Side-chain swaps in a nanobody against Imm1

The target is the immunity protein Imm1 of a predicted polymorphic toxin system from Pseudonocardiaceae.

Target sequence: MKTAAAGLLADGGADLRSLPLDLDLVDLLRTANAQRPKQAWTFYLDPSDRLAPSLTVGLNGPKGFVRWWTGKATLRPEMATLTGEYVDYWSGGHHFQSDIGEEVPAEYVFAVVVEFVATHRRPAWLRWEDNAA

Starting nanobody, numbered sequentially along its chain: QVQLVESGGGLVQAGDSLRLSCAASGRTSSLLVMGWFRQAPGKERERVASIFLLSGRTDYADSVKGRFTISRDNAKRTLYLQMNTLKPEDTAVYYCAALSANGRAYWGQGTQVTVSS

All structures and binding outcomes here were computed, and none was measured in an experiment.

Round 1 made three swaps in the binder: V33L, L53I and S100T. Val33 in CDR1 rested against the target's Trp125, Leu53 in CDR2 had no lasting contact, and Ser100 in CDR3 grazed the target's Val114. Predicted affinity was essentially unchanged, and the starting design remained the current lead. The new residues behaved much like the old ones, as conservative swaps often do.

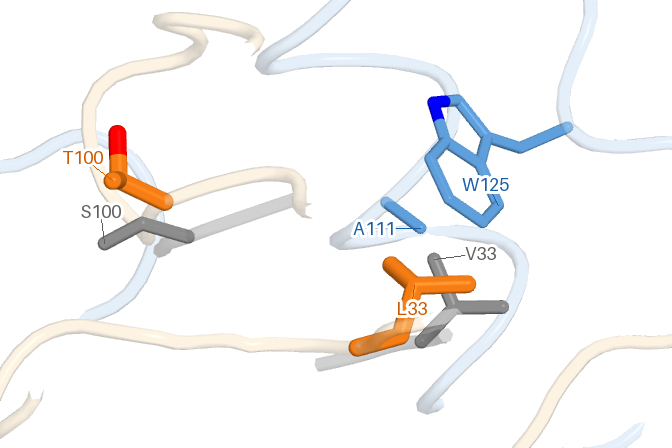
V33L and S100T near the target's Ala111 and Trp125, with old side chains gray, new ones orange and target residues blue. Each close-up shows one of several predicted models, with close polar atoms joined by dashes; the description keeps to bonds found in a majority of the models.

Round 2 tried L54E in CDR2, where the leucine only brushed the target's Glu107. Predicted affinity was higher, and the variant became the current lead. Glu54 formed a salt bridge with the target's Arg30. This lone swap probably worked by giving an underused position a charged partner.

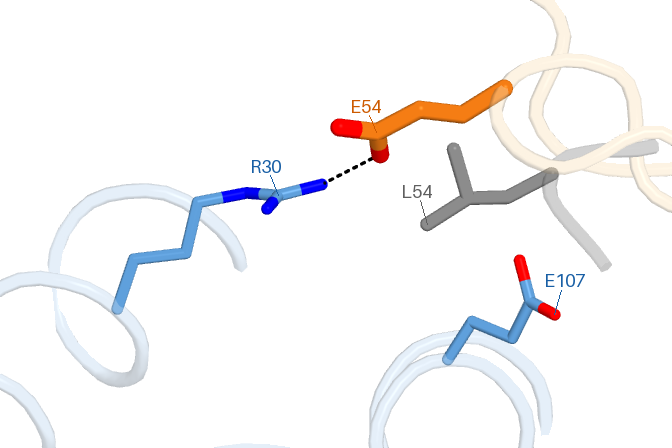
L54E with the target's Arg30 and Glu107.

Round 3 paired N102R with G103S in CDR3. Asn102 had no regular partner, and Gly103 lightly touched the target's Val114 and Ala118. The result was a large predicted gain, and both swaps were kept. Arg102 lay against the target's loop residues Asp22 and Asp24 and hydrogen-bonded to the Asp22 backbone, while Ser103 settled on the helical Val114 and Val117. Elsewhere, the binder's Leu32, Arg57 and Asp59 gained contacts. Engaging both loop and helix plausibly steadied CDR3, though the two swaps' shares could not be separated.

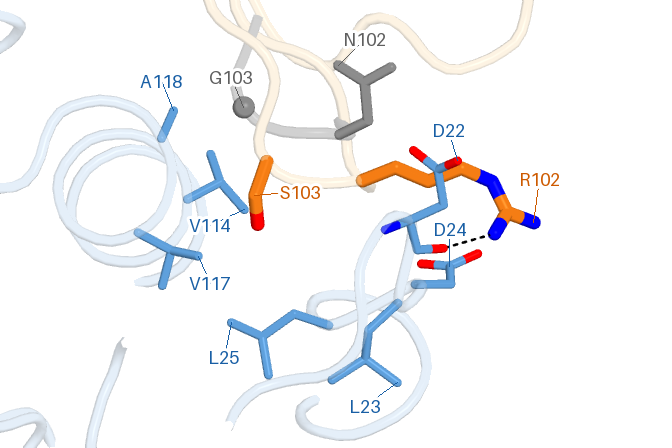
N102R and G103S with the target's Asp22 to Leu25, Val114, Val117 and Ala118.

Round 4 tested R102Y, replacing the arginine that lay along the target's Asp22 and Asp24. The prediction hardly moved, so arginine stayed. Tyr102 lacked the backbone hydrogen bond but covered the target's Asp22, Leu23 and Asp24. Broad contact could apparently make up for the lost bond and positive charge.

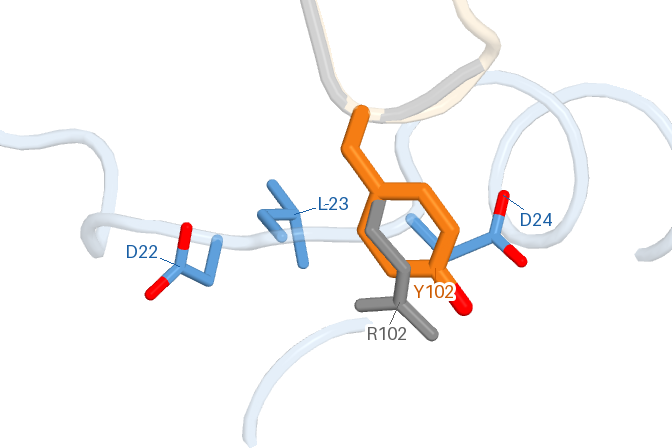
R102Y beside the target's Asp22, Leu23 and Asp24.

Round 5 combined S50K, F52N and R104F. In CDR2, Ser50 touched the target's Trp125 and Phe52 lay across its Glu107, Tyr108 and Ala111, while Arg104 in CDR3 formed a salt bridge with its Asp22. The variant came out far behind in the prediction and was dropped. No reliable binding arrangement emerged, so new contacts could not be read. Crowding the tryptophan with lysine and removing the phenylalanine ring were both plausible causes.

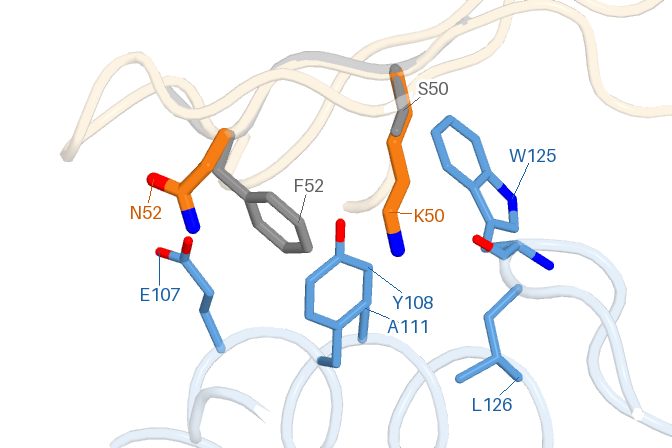
S50K and F52N overlaid on the earlier pose, near the target's Glu107, Tyr108, Ala111 and Trp125.

Round 6 introduced A98P, L99G and A101M in CDR3. Ala98 skimmed the target's Trp125, and Leu99 contacted its Ala111, Val114, Glu115 and Trp125. Ala101 sat on the target's Val26 and shared a backbone hydrogen bond with its Leu25. Predicted affinity was much lower, and the current lead stood. The complex could not be modelled with confidence. Glycine removed a side chain bridging helix and tryptophan, and proline may have distorted CDR3, but neither was tested alone.

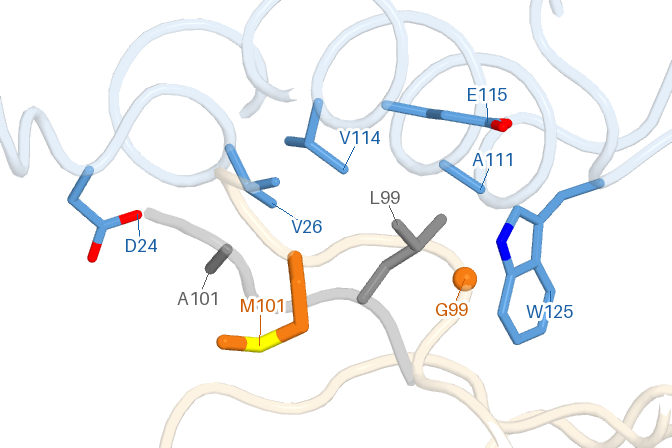
L99G and A101M overlaid on the earlier pose, with the target's Asp24, Val26, Ala111, Val114, Glu115 and Trp125.

In round 7 the swaps were S100L and R102W. Ser100 made only glancing contact with the target's Val114, while Arg102 held its Asp22 and Asp24. The modelled interface deteriorated, and neither swap was kept. Leu100 added no contact, Trp102 retained only Asp24, and the binder's Ala101 lost its backbone bond to the target's Leu25. Since tyrosine had been tolerated at 102, the larger ring or the accompanying leucine may have displaced CDR3.

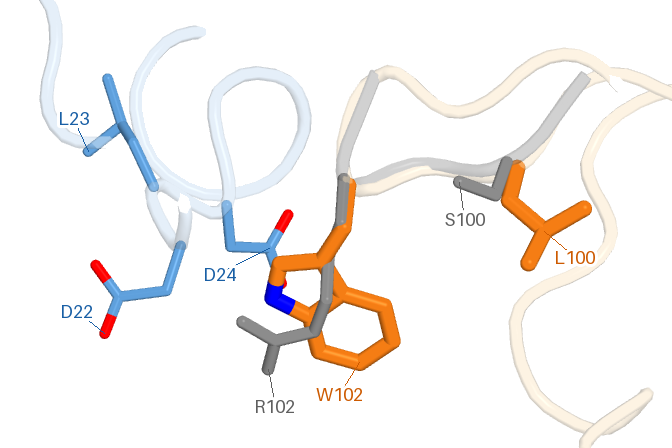
S100L and R102W with the target's Asp22, Leu23 and Asp24.

Round 8 brought together L32I, R57I and A98S. Leu32 in CDR1 touched the target's Val26, Phe110 and Val114. Arg57 in CDR2 lay on its Pro105 and Tyr108 and formed a salt bridge with Glu107, and Ala98 grazed Trp125. The variant came out about level in the prediction, leaving the current lead in place. Ile32 kept only Phe110, Ile57 kept only Pro105, and Ser98 behaved like the alanine. The contacts did not explain why these losses cost so little.

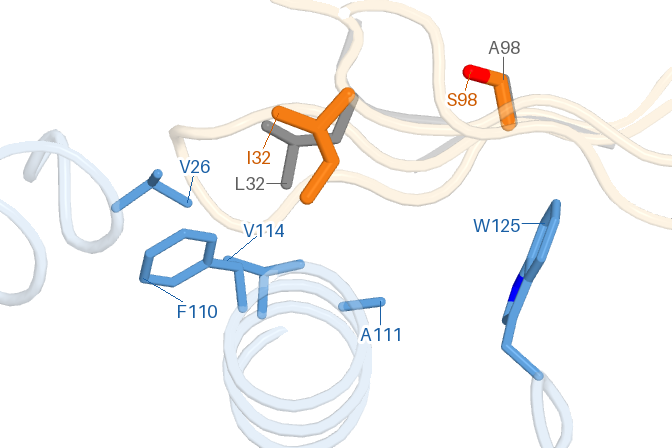
L32I and A98S with the target's Val26, Phe110, Ala111, Val114 and Trp125.

Round 9 tried F52L, R102E and R104G. Phe52 covered the target's Glu107, Tyr108 and Ala111, while both arginines engaged its Asp22 and Arg102 also touched Asp24. A large predicted loss followed, and the variant was discarded. Leu52 no longer reached Ala111, Glu102 had no stable partner, and Gly104 merely brushed Val114. The salt bridges of the binder's Glu54 and Arg57 also disappeared. Placing glutamate by an acidic loop while removing two positive charges probably contributed.

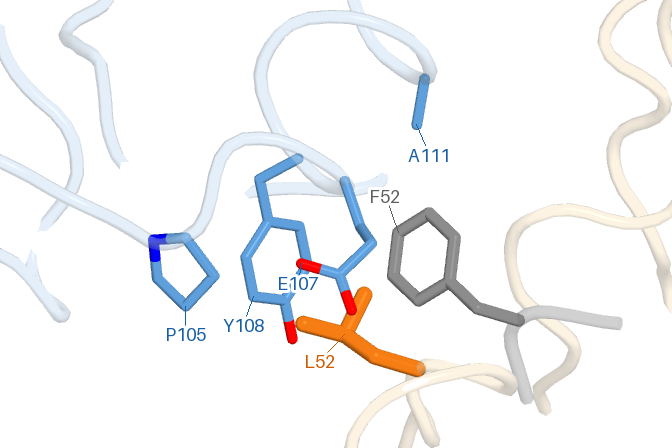
F52L with the target's Pro105, Glu107, Tyr108 and Ala111.

Round 10 paired V33F with S103K. Val33 leaned on the target's Trp125, and Ser103 on its Val114 and Val117. The pair was predicted to diminish binding sharply and was not kept. The model gave no trustworthy placement of the binder. Either a bulky ring beside the tryptophan or a long, charged chain against the valines could have spoiled the fit.

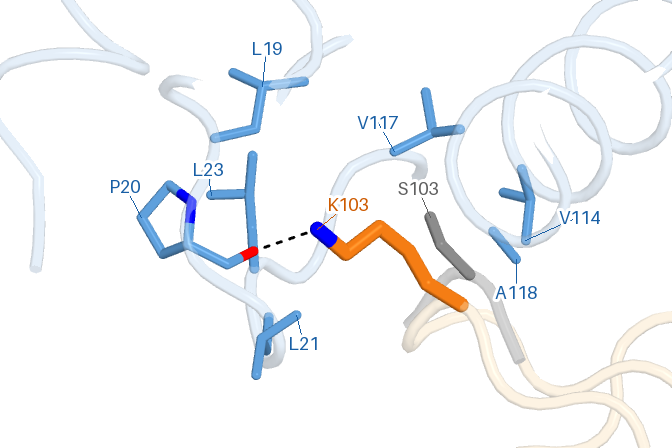
S103K near the target's Leu21, Leu23, Val114, Val117 and Ala118.

Round 11 made the swaps S55K and S103D. Ser55 in CDR2 hydrogen-bonded to the target's Glu107, and Ser103 rested on its Val114 and Val117. Predicted affinity fell far below that of the current lead, which was retained. Despite its opposite charge, Lys55 only grazed Glu107. Asp103 made little contact with the valines, and the binder's Ala101 lost its backbone bond. A carboxylate is costly to bury on a hydrophobic patch, which may explain part of the drop.

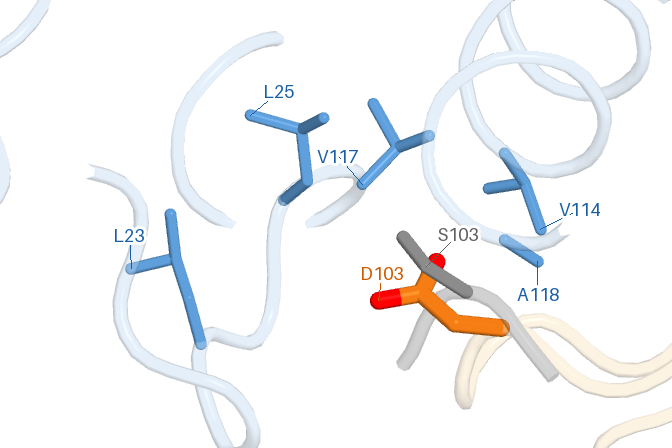
S103D with the target's Leu23, Leu25, Val114, Val117 and Ala118.

Round 12 combined V33L, A101T and R104N. Val33 touched the target's Trp125, Ala101 met its Leu25 backbone and Val26, and Arg104 paired with its Asp22. The modelled interface improved, and this variant became the current lead. Leu33 stayed on Trp125. Thr101 kept the alanine's contacts and added hydrogen bonds to Asp24 and the Val26 backbone. Asn104 gave up the salt bridge, but Arg102 now formed bridges with both aspartates. The extra bonds at 101 offered a likely explanation, although that swap was not isolated.

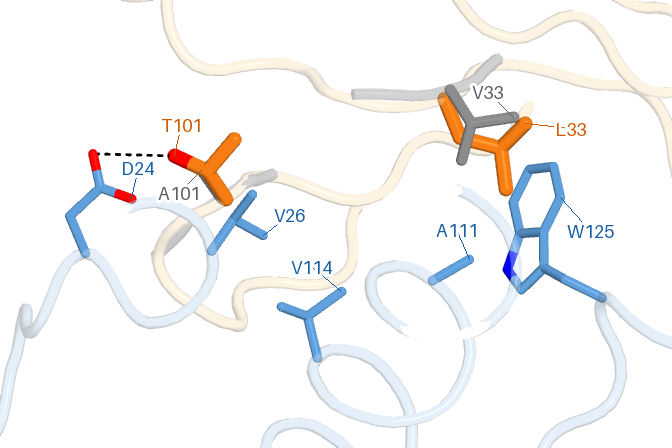
V33L and A101T with the target's Asp24, Val26, Ala111, Val114 and Trp125.

Round 13 tested L32F and G35S in CDR1. Leu32 contacted the target's Phe110 and Ala111, and Gly35 lay at the edge of its Trp125. The prediction put the variant far behind, so it was set aside. Phe32 additionally reached Val26 and Val114, and Ser35 still only skimmed Trp125. However, the binder's Phe37, Ala97 and Leu99 all lost that tryptophan, while Ser50 and Phe52 gained contacts with it. The added bulk seemed to have shifted the tryptophan out of its snug seat.

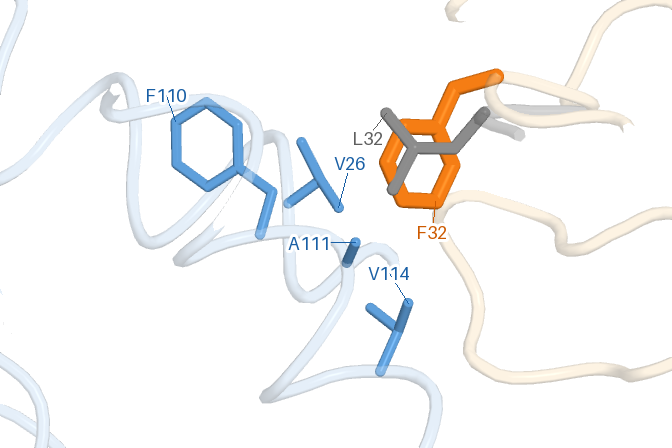
L32F with the target's Val26, Phe110, Ala111 and Val114.

Round 14 introduced S55T, T101P and R102N. Ser55 hydrogen-bonded to the target's Glu107, Thr101 to its Asp24 and the backbone of Leu25 and Val26, and Arg102 bridged its Asp22 and Asp24. Predicted affinity was lower, and the current lead held. Thr55 preserved its bond. Pro101 kept the backbone pairing but lost Asp24, and Asn102 engaged only Asp22. A looser hold on the acidic loop was a likely cause.

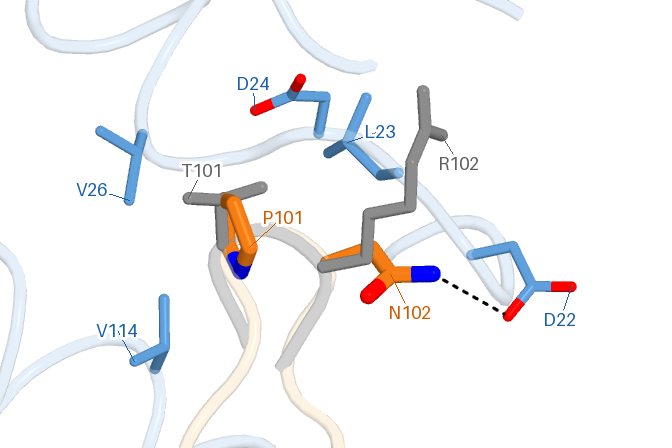
T101P and R102N with the target's Asp22, Leu23, Asp24, Val26 and Val114.

Round 15 tried L32F, A97Q and S103F. Leu32 sat on the target's Phe110 and Ala111, Ala97 in CDR3 on its Trp125, and Ser103 on its Val114 and Val117. The modelled interface deteriorated badly, and the swaps were rejected. Both phenylalanines made wider contact, with Phe103 reaching the target's Leu21, Leu23 and Leu25. Yet Gln97 lost Trp125, as did the binder's Phe37 and Ser50. As in round 13, new contacts elsewhere apparently could not pay for disturbing the tryptophan.

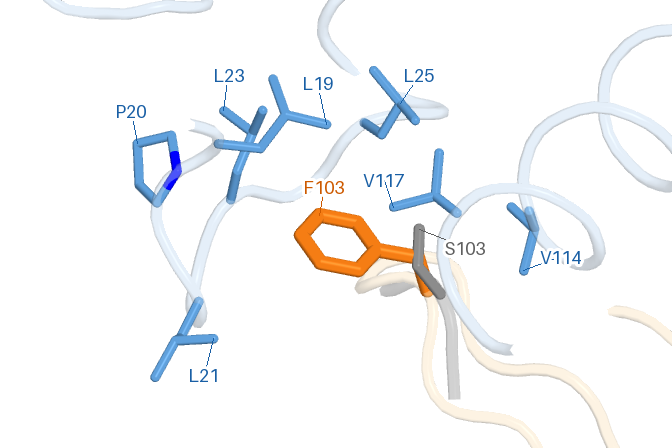
S103F among the target's Leu21, Leu23, Leu25, Val114 and Val117.

Round 16 paired L32Q with F52Y. Leu32 touched the target's Phe110 and Ala111, and Phe52 its Glu107, Tyr108 and Ala111. This produced a steep predicted loss, leaving the current lead unchanged. No dependable bound structure was obtained. Both swaps brought polar groups toward the same largely hydrophobic helix face, where they may have lacked hydrogen-bond partners.

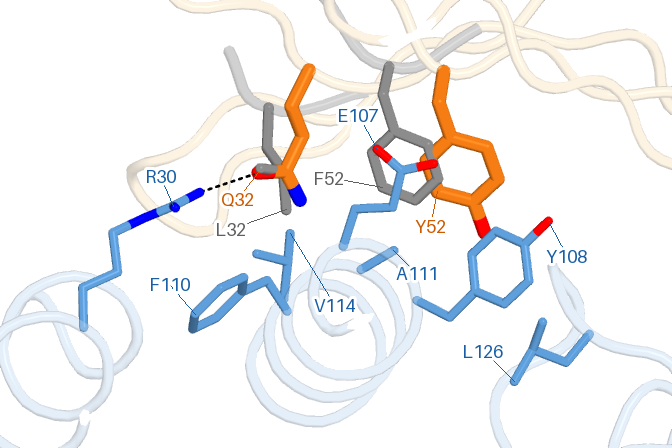
L32Q and F52Y with the target's Arg30, Glu107, Tyr108, Phe110, Ala111 and Val114.

Round 17 combined L32I, L33I and S103Y. Leu32 met the target's Phe110 and Ala111, Leu33 its Trp125, and Ser103 its Val114 and Val117. The variant came out behind in the prediction and was not adopted. Ile32 moved onto Ala111 and Val114, Ile33 kept Trp125, and Tyr103 hydrogen-bonded to the backbone of Leu23 and Leu25. Meanwhile, the binder's Arg57 and Asp59 no longer lay against Tyr108, and Leu99 lost Val114. Accommodating the larger ring may have shifted the binder.

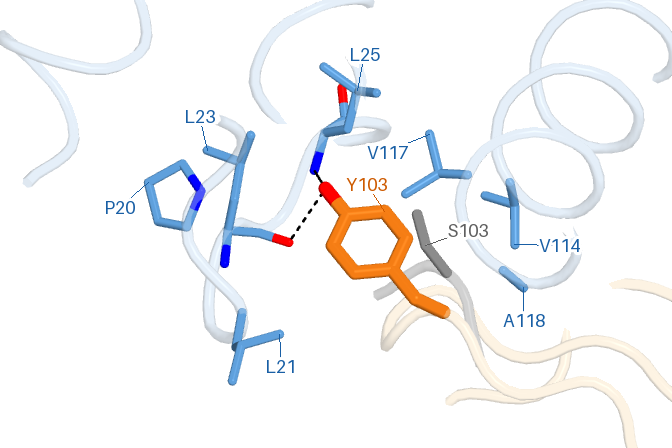
S103Y with the target's Leu23, Leu25, Val114, Val117 and Ala118.

The best design overall came from round 12 and carried V33L, L54E, A101T, N102R, G103S and R104N. Its predicted affinity was far higher than the starting design's, and its interface was modelled with confidence.

Final sequence: QVQLVESGGGLVQAGDSLRLSCAASGRTSSLLLMGWFRQAPGKERERVASIFLESGRTDYADSVKGRFTISRDNAKRTLYLQMNTLKPEDTAVYYCAALSTRSNAYWGQGTQVTVSS

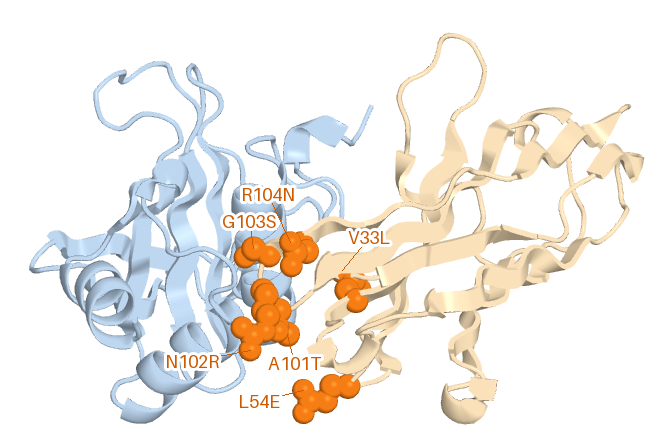
The final complex, with the target pale blue, the binder pale orange and the side chains that differ from the start as orange spheres.

Against this target, the predictions favored a close-fitting seat for its Trp125, built from the binder's Leu33 (or valine), Phe37, Arg47, Ser50, Ala97 and Leu99. They favored hydrophobic cover for the target helix from Glu107 to Val117, supplied by Leu32, Phe52 and Leu99, with a small serine at 103. In CDR2, glutamate at 54 suited the target's Arg30, and a short hydroxyl side chain at 55 suited its Glu107. The target's stretch from Asp22 to Val26 was best met by threonine at 101 and arginine at 102, although tyrosine at 102 had matched arginine in an earlier lead.

The predictions disfavored designs with bulk added around Trp125, a large or charged residue at 103, polar groups at 32 and 52, or an acid facing the target's aspartates. These warnings came from combined swaps, so they apply less certainly to any single residue.